A nanobody against the iron transporter FeoA

The starting design is a 125-residue nanobody that sits on its target, the iron transporter FeoA, through CDR2 and CDR3.

Target sequence: MPNNVCLLSDLTPGDSAIITSISEEAPDAVRRRLNDLGFAPGTPITMTRRAPMGDPSMFRLRDYNICLRKSEAQQLHVTTPTSP

Starting nanobody: QVQLQESGGGLVQPGGSLRLSCAASGLTSSNYVIGWFRQAPGKEREFVAMIIWSLKFTDYADSVKGRFTISRDNGKNTVYLQMDSLKPEDTAVYYCAAVDVYKHTSRKESSYSSWGQGTQVTVSS

Numbering runs sequentially along each chain rather than by an antibody scheme. Every structure and every effect on binding here is computed, and none is measured.

In CDR2, binder L55 lies against target R49, R50, A51, P56 and M58, and binder F57 rests on target R49 and M58. Binder L55 and K56 also make backbone hydrogen bonds to target R49. In CDR3, binder V101 touches target P56 and C67, while binder Y102 packs against target P56, L68 and R69 and makes a backbone hydrogen bond to target R33.

1. I to L at position 52 is predicted to bind far worse than the starting design. The isoleucine, in CDR2, only grazes target C67, yet with leucine the nanobody cannot be placed reliably. So slight a contact does not explain the loss; perhaps the β-branched side chain supports the shape of the loop. Isoleucine stays.

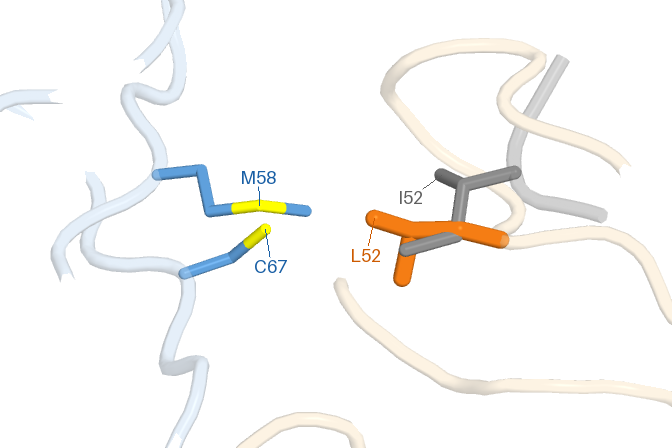
I to L at position 52, with the old side chain in gray, the new one in orange, and target M58 and C67 in blue. Only one of the repeated predictions is pictured each time, with dashes for its possible hydrogen bonds; the text follows the consensus of the predictions, so the two can differ.

2. With T to F at position 105, the modelled interaction gains strength over the starting design. The threonine, in CDR3, only brushes target L37, Y64 and I66. Phenylalanine packs against target M58, N65 and I66 and hydrogen-bonds to N65, including backbone to backbone. The pose shifts too: binder V101 pairs its backbone with target C67, binder H104 bonds to the backbone of target L37, and binder K56 meets target P52. Binder L55 gives up its packing on target R49, R50 and P56. The ring probably helps seat CDR3 along the target strand. This becomes the best design so far.

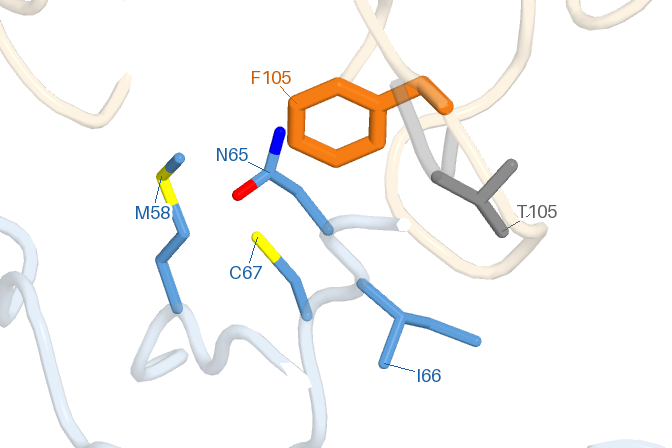
T to F at position 105, with the old binder laid onto the new pose beside target M58, N65, I66 and C67.

3. Y to N at position 102 is predicted to lower affinity sharply from the best design so far. The tyrosine spreads over target P56, C67, L68 and R69, whereas asparagine yields no trustworthy pose. A short polar amide presumably cannot replace that broad packing surface, and the mutation is dropped.

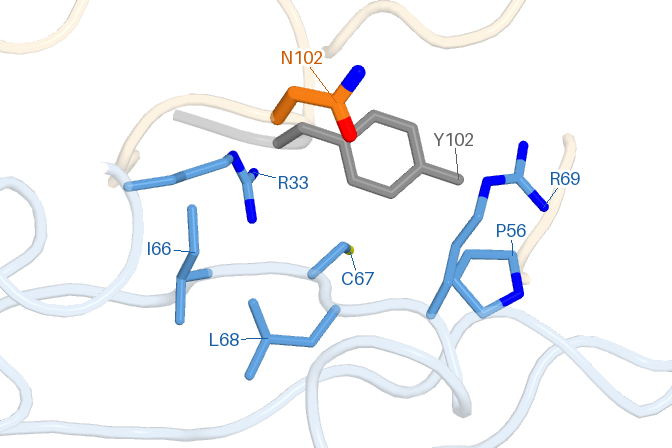
Y to N at position 102, with target R33, P56, I66, C67, L68 and R69.

4. Against the target, the design with F to I at position 105 is computed to perform worse than the best so far. Isoleucine keeps the backbone pairing and packing with target N65 but no longer packs against target M58 or I66. Binder H104 also loses target I66, and binder L55 trades its hydrogen bond to target R49 for packing on R49 and R50. Hydrophobicity without the ring's reach seems insufficient, so phenylalanine stays.

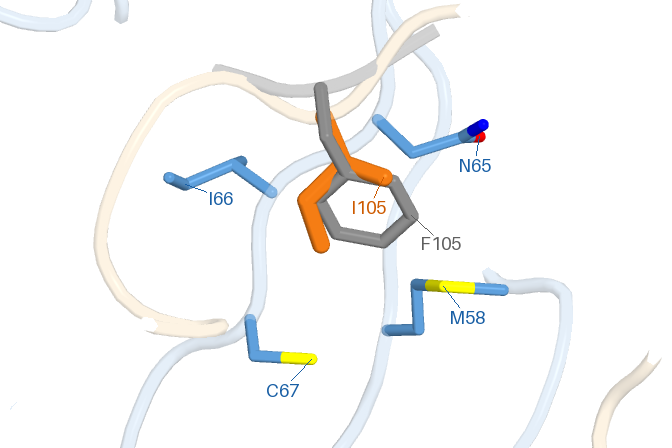
F to I at position 105, with target M58, N65, I66 and C67.

5. If S to G at position 54 is introduced, binding is expected to stay about the same. Serine and glycine alike just skim target A51 and P52, suggesting that the hydroxyl contributes little. Binder L55 picks up packing on target R49 and C67 with no evident benefit, and serine is retained.

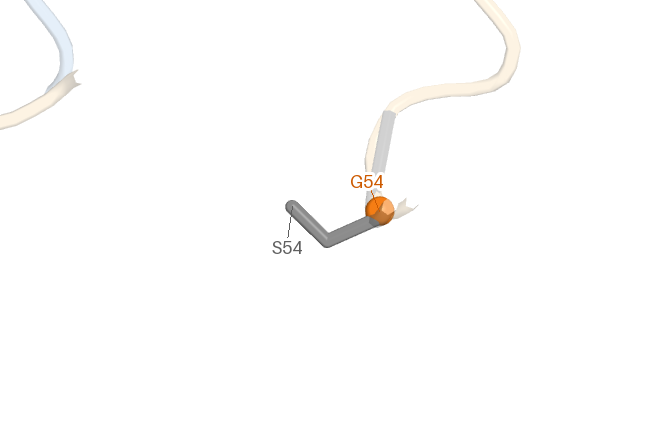
S to G at position 54, with no target residue close enough to be drawn.

6. L to I at position 55 comes out worse in the prediction than the best design so far. Isoleucine still touches target A51 and M58 and adds P56, but the backbone hydrogen bond to target R49 disappears. Branching next to the main chain may disturb the geometry that bond needs. Leucine stays.

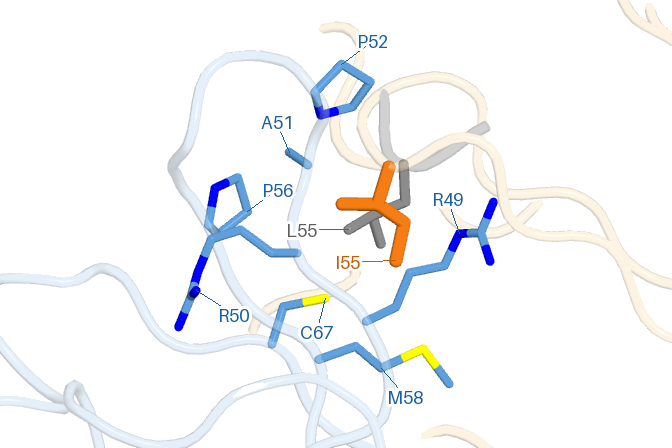
L to I at position 55, with target R49, R50, A51, P52, P56, M58 and C67.

7. With F to L at position 57, the modelled interaction keeps roughly the strength of the best design so far. Leucine lies against target R49 and M58 just as phenylalanine does. Methionine and the aliphatic stem of arginine can pack with either side chain, so aromaticity looks dispensable here. With no gain, the mutation is not carried forward.

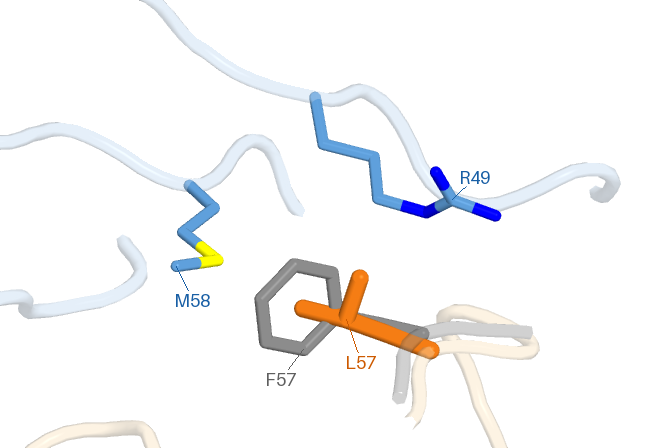
F to L at position 57, with target R49 and M58.

8. Y to L at position 102 is predicted to be strongly affinity-lowering. Leucine preserves the backbone hydrogen bond to target R33 and the contact with target C67, but loses target P56, L68 and R69. A branched aliphatic group apparently cannot span this patch as a flat ring does, and tyrosine is kept.

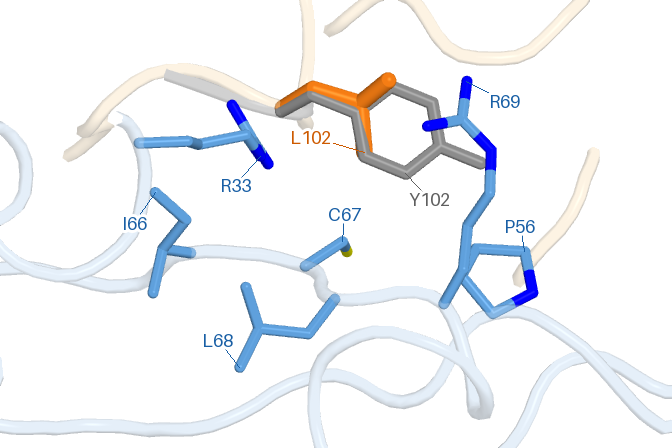
Y to L at position 102, with target R33, P56, I66, C67, L68 and R69.

9. The design with S to D at position 54 is computed to perform on a par with the best so far. Like serine, aspartate hardly reaches target A51 and P52, while binder L55 gains packing on target R49 and C67. The charge is probably tolerated because it stays solvated at the rim of the interface. The mutation is not adopted.

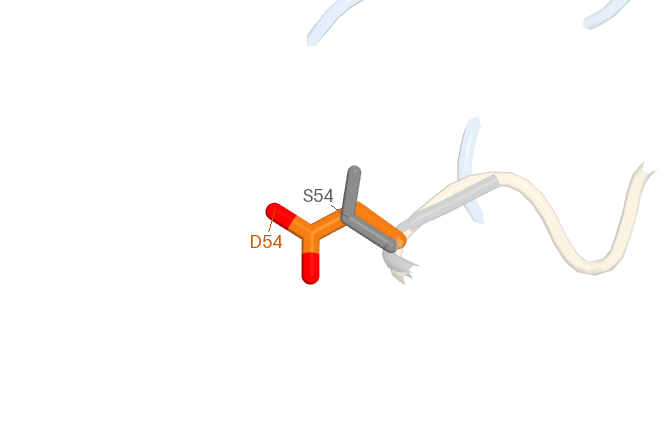
S to D at position 54, with no target residue near enough to be shown.

10. If Y to F at position 102 is introduced, binding is expected to improve. Phenylalanine keeps the packing against target P56, C67, L68 and R69 and the backbone hydrogen bond to target R33, so the contacts do not explain the gain. One possibility is that the tyrosine hydroxyl costs something to desolvate and earns little back. This design, with phenylalanine at both 102 and 105, is now the best so far.

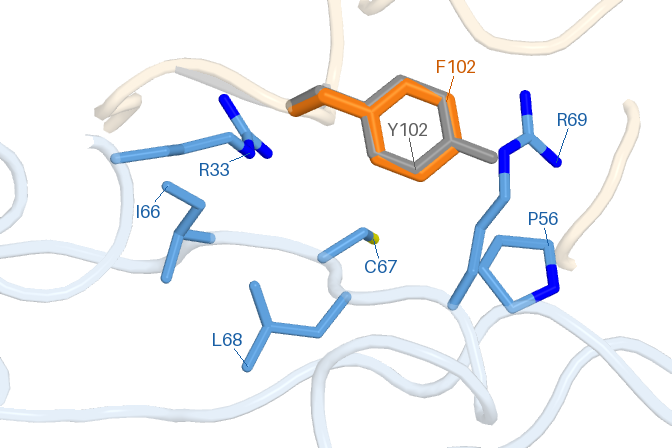
Y to F at position 102, with target R33, P56, I66, C67, L68 and R69.

11. F to H at position 105 gives a far worse prediction than the best design so far. Where phenylalanine covers target M58, N65 and I66, histidine leaves the binding mode uncertain. Imidazole is aromatic but smaller and much more polar, which likely suits the methionine and isoleucine poorly. Phenylalanine stays.

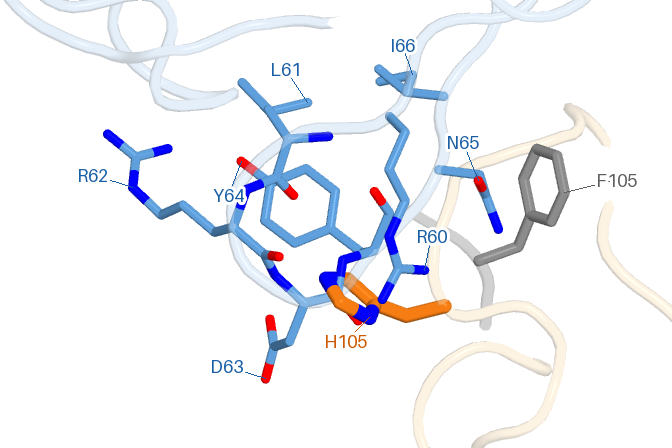
F to H at position 105, with the variant laid onto the earlier design's pose beside target R60, L61, R62, D63, Y64, N65 and I66.

12. With F to A at position 57, the modelled interaction loses a great deal of strength against the best design so far. Cutting the ring that rests on target R49 and M58 back to a methyl group leaves no dependable pose. Since leucine is tolerated, the requirement seems to be hydrophobic bulk. The mutation is discarded.

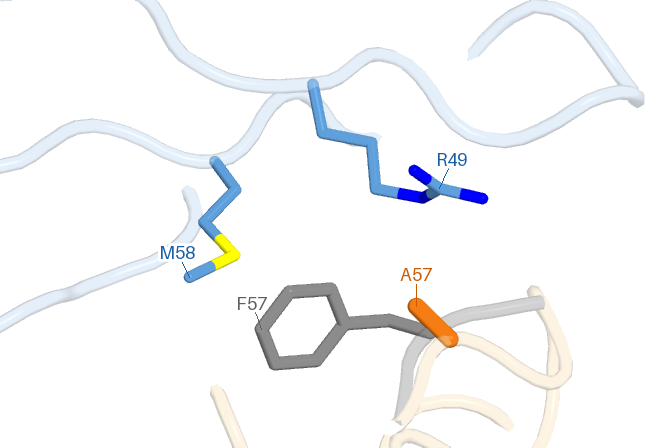
F to A at position 57, with the variant laid onto the earlier design's pose beside target R49 and M58.

13. S to Y at position 54 is predicted to lower affinity. Serine scarcely meets the target, whereas tyrosine packs against target A51 and P56 and hydrogen-bonds to the backbone of target D55. Those added contacts do not account for a loss. Given that glycine and aspartate are tolerated, the large ring may strain the loop or crowd the rim. Serine stays.

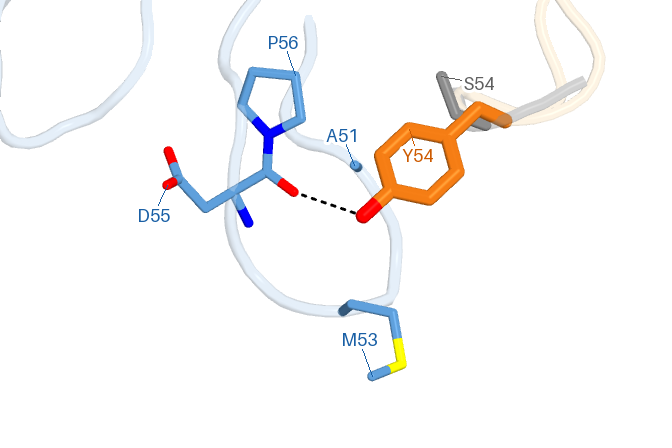
S to Y at position 54, with target A51, M53, D55 and P56.

14. Against the target, the design with F to N at position 105 is computed to perform far worse than the best so far. Without the ring on target M58, N65 and I66, no convincing complex emerges. Asparagine could in principle make the same backbone bonds to N65, so nonpolar packing probably helps hold them in place. The mutation is dropped.

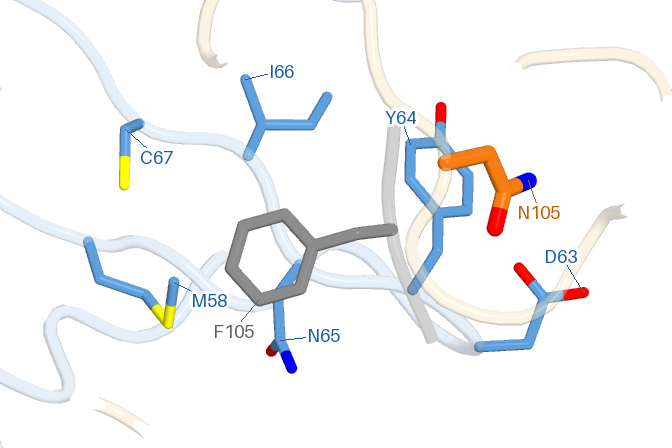
F to N at position 105, with target M58, D63, Y64, N65, I66 and C67.

15. If F to M at position 102 is introduced, binding is expected to weaken greatly. Methionine retains the backbone hydrogen bond to target R33 and contact with target C67, L68 and R69, and binder L55 gains packing on target R49. Like leucine at 102, however, methionine misses target P56. Aromatic rings stack well on proline, and losing that along with the ring's rigidity may explain the drop. Phenylalanine is kept.

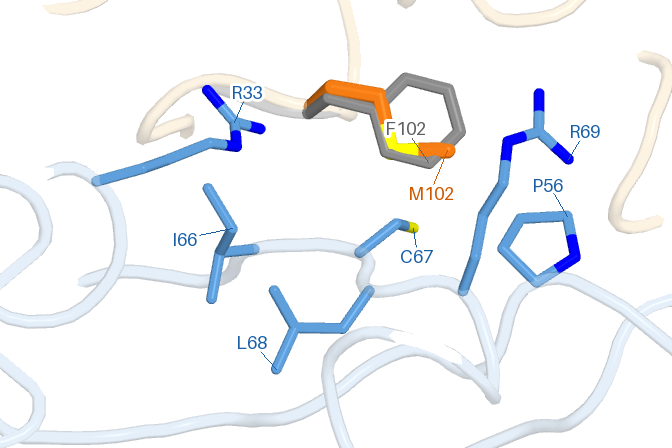
F to M at position 102, with target R33, P56, I66, C67, L68 and R69.

16. L to E at position 55 is predicted to bind far worse than the best design so far. Leucine sits on target A51 and M58 with a backbone hydrogen bond to target R49, whereas glutamate gives no reliable placement. Despite the nearby target arginines, burying a carboxylate against this nonpolar spot is probably too costly. Leucine stays.

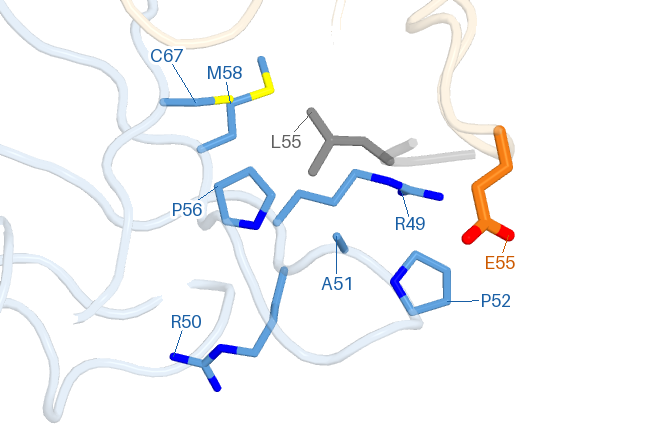
L to E at position 55, with the variant laid onto the earlier design's pose beside target R49, R50, A51, P52, P56, M58 and C67.

The best design overall carries T to F at position 105 and Y to F at position 102. It is predicted to bind far better than the start, and its interface is modelled with confidence.

Final nanobody: QVQLQESGGGLVQPGGSLRLSCAASGLTSSNYVIGWFRQAPGKEREFVAMIIWSLKFTDYADSVKGRFTISRDNGKNTVYLQMDSLKPEDTAVYYCAAVDVFKHFSRKESSYSSWGQGTQVTVSS

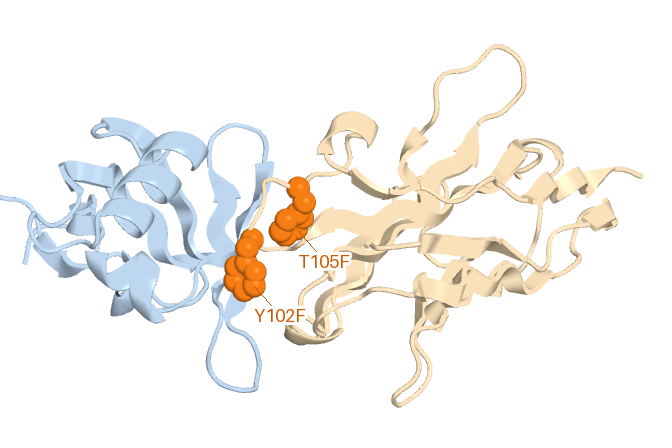
The whole final complex, with the target in pale blue, the binder in pale orange and the side chains that differ from the start as orange spheres.

On FeoA, the predictions favor a CDR3 laid along the target strand, with binder V101 and F105 pairing backbone to backbone with target C67 and N65, respectively. Phenylalanine is the preferred residue among those tried at both binder 102, over target P56, C67, L68 and R69, and binder 105, over target M58, N65 and I66. Around them, binder H104 contacts target L37, Y64 and I66, and binder K108 forms a salt bridge with target D63, though neither is tested by mutation.

In CDR2, the predictions favor keeping isoleucine at 52, leucine at 55 against target A51 and M58, and a sizeable hydrophobe, phenylalanine or leucine, at 57 against target R49 and M58. Binder position 54 accepts serine, glycine or aspartate but fares worse with bulky tyrosine. The changes to avoid are losing the ring at 102, going smaller or more polar at 105, truncating 57 and putting a negative charge at 55. Even swapping leucine and isoleucine, at 52 or 55, is predicted to cost binding, so shape appears to matter here alongside hydrophobicity.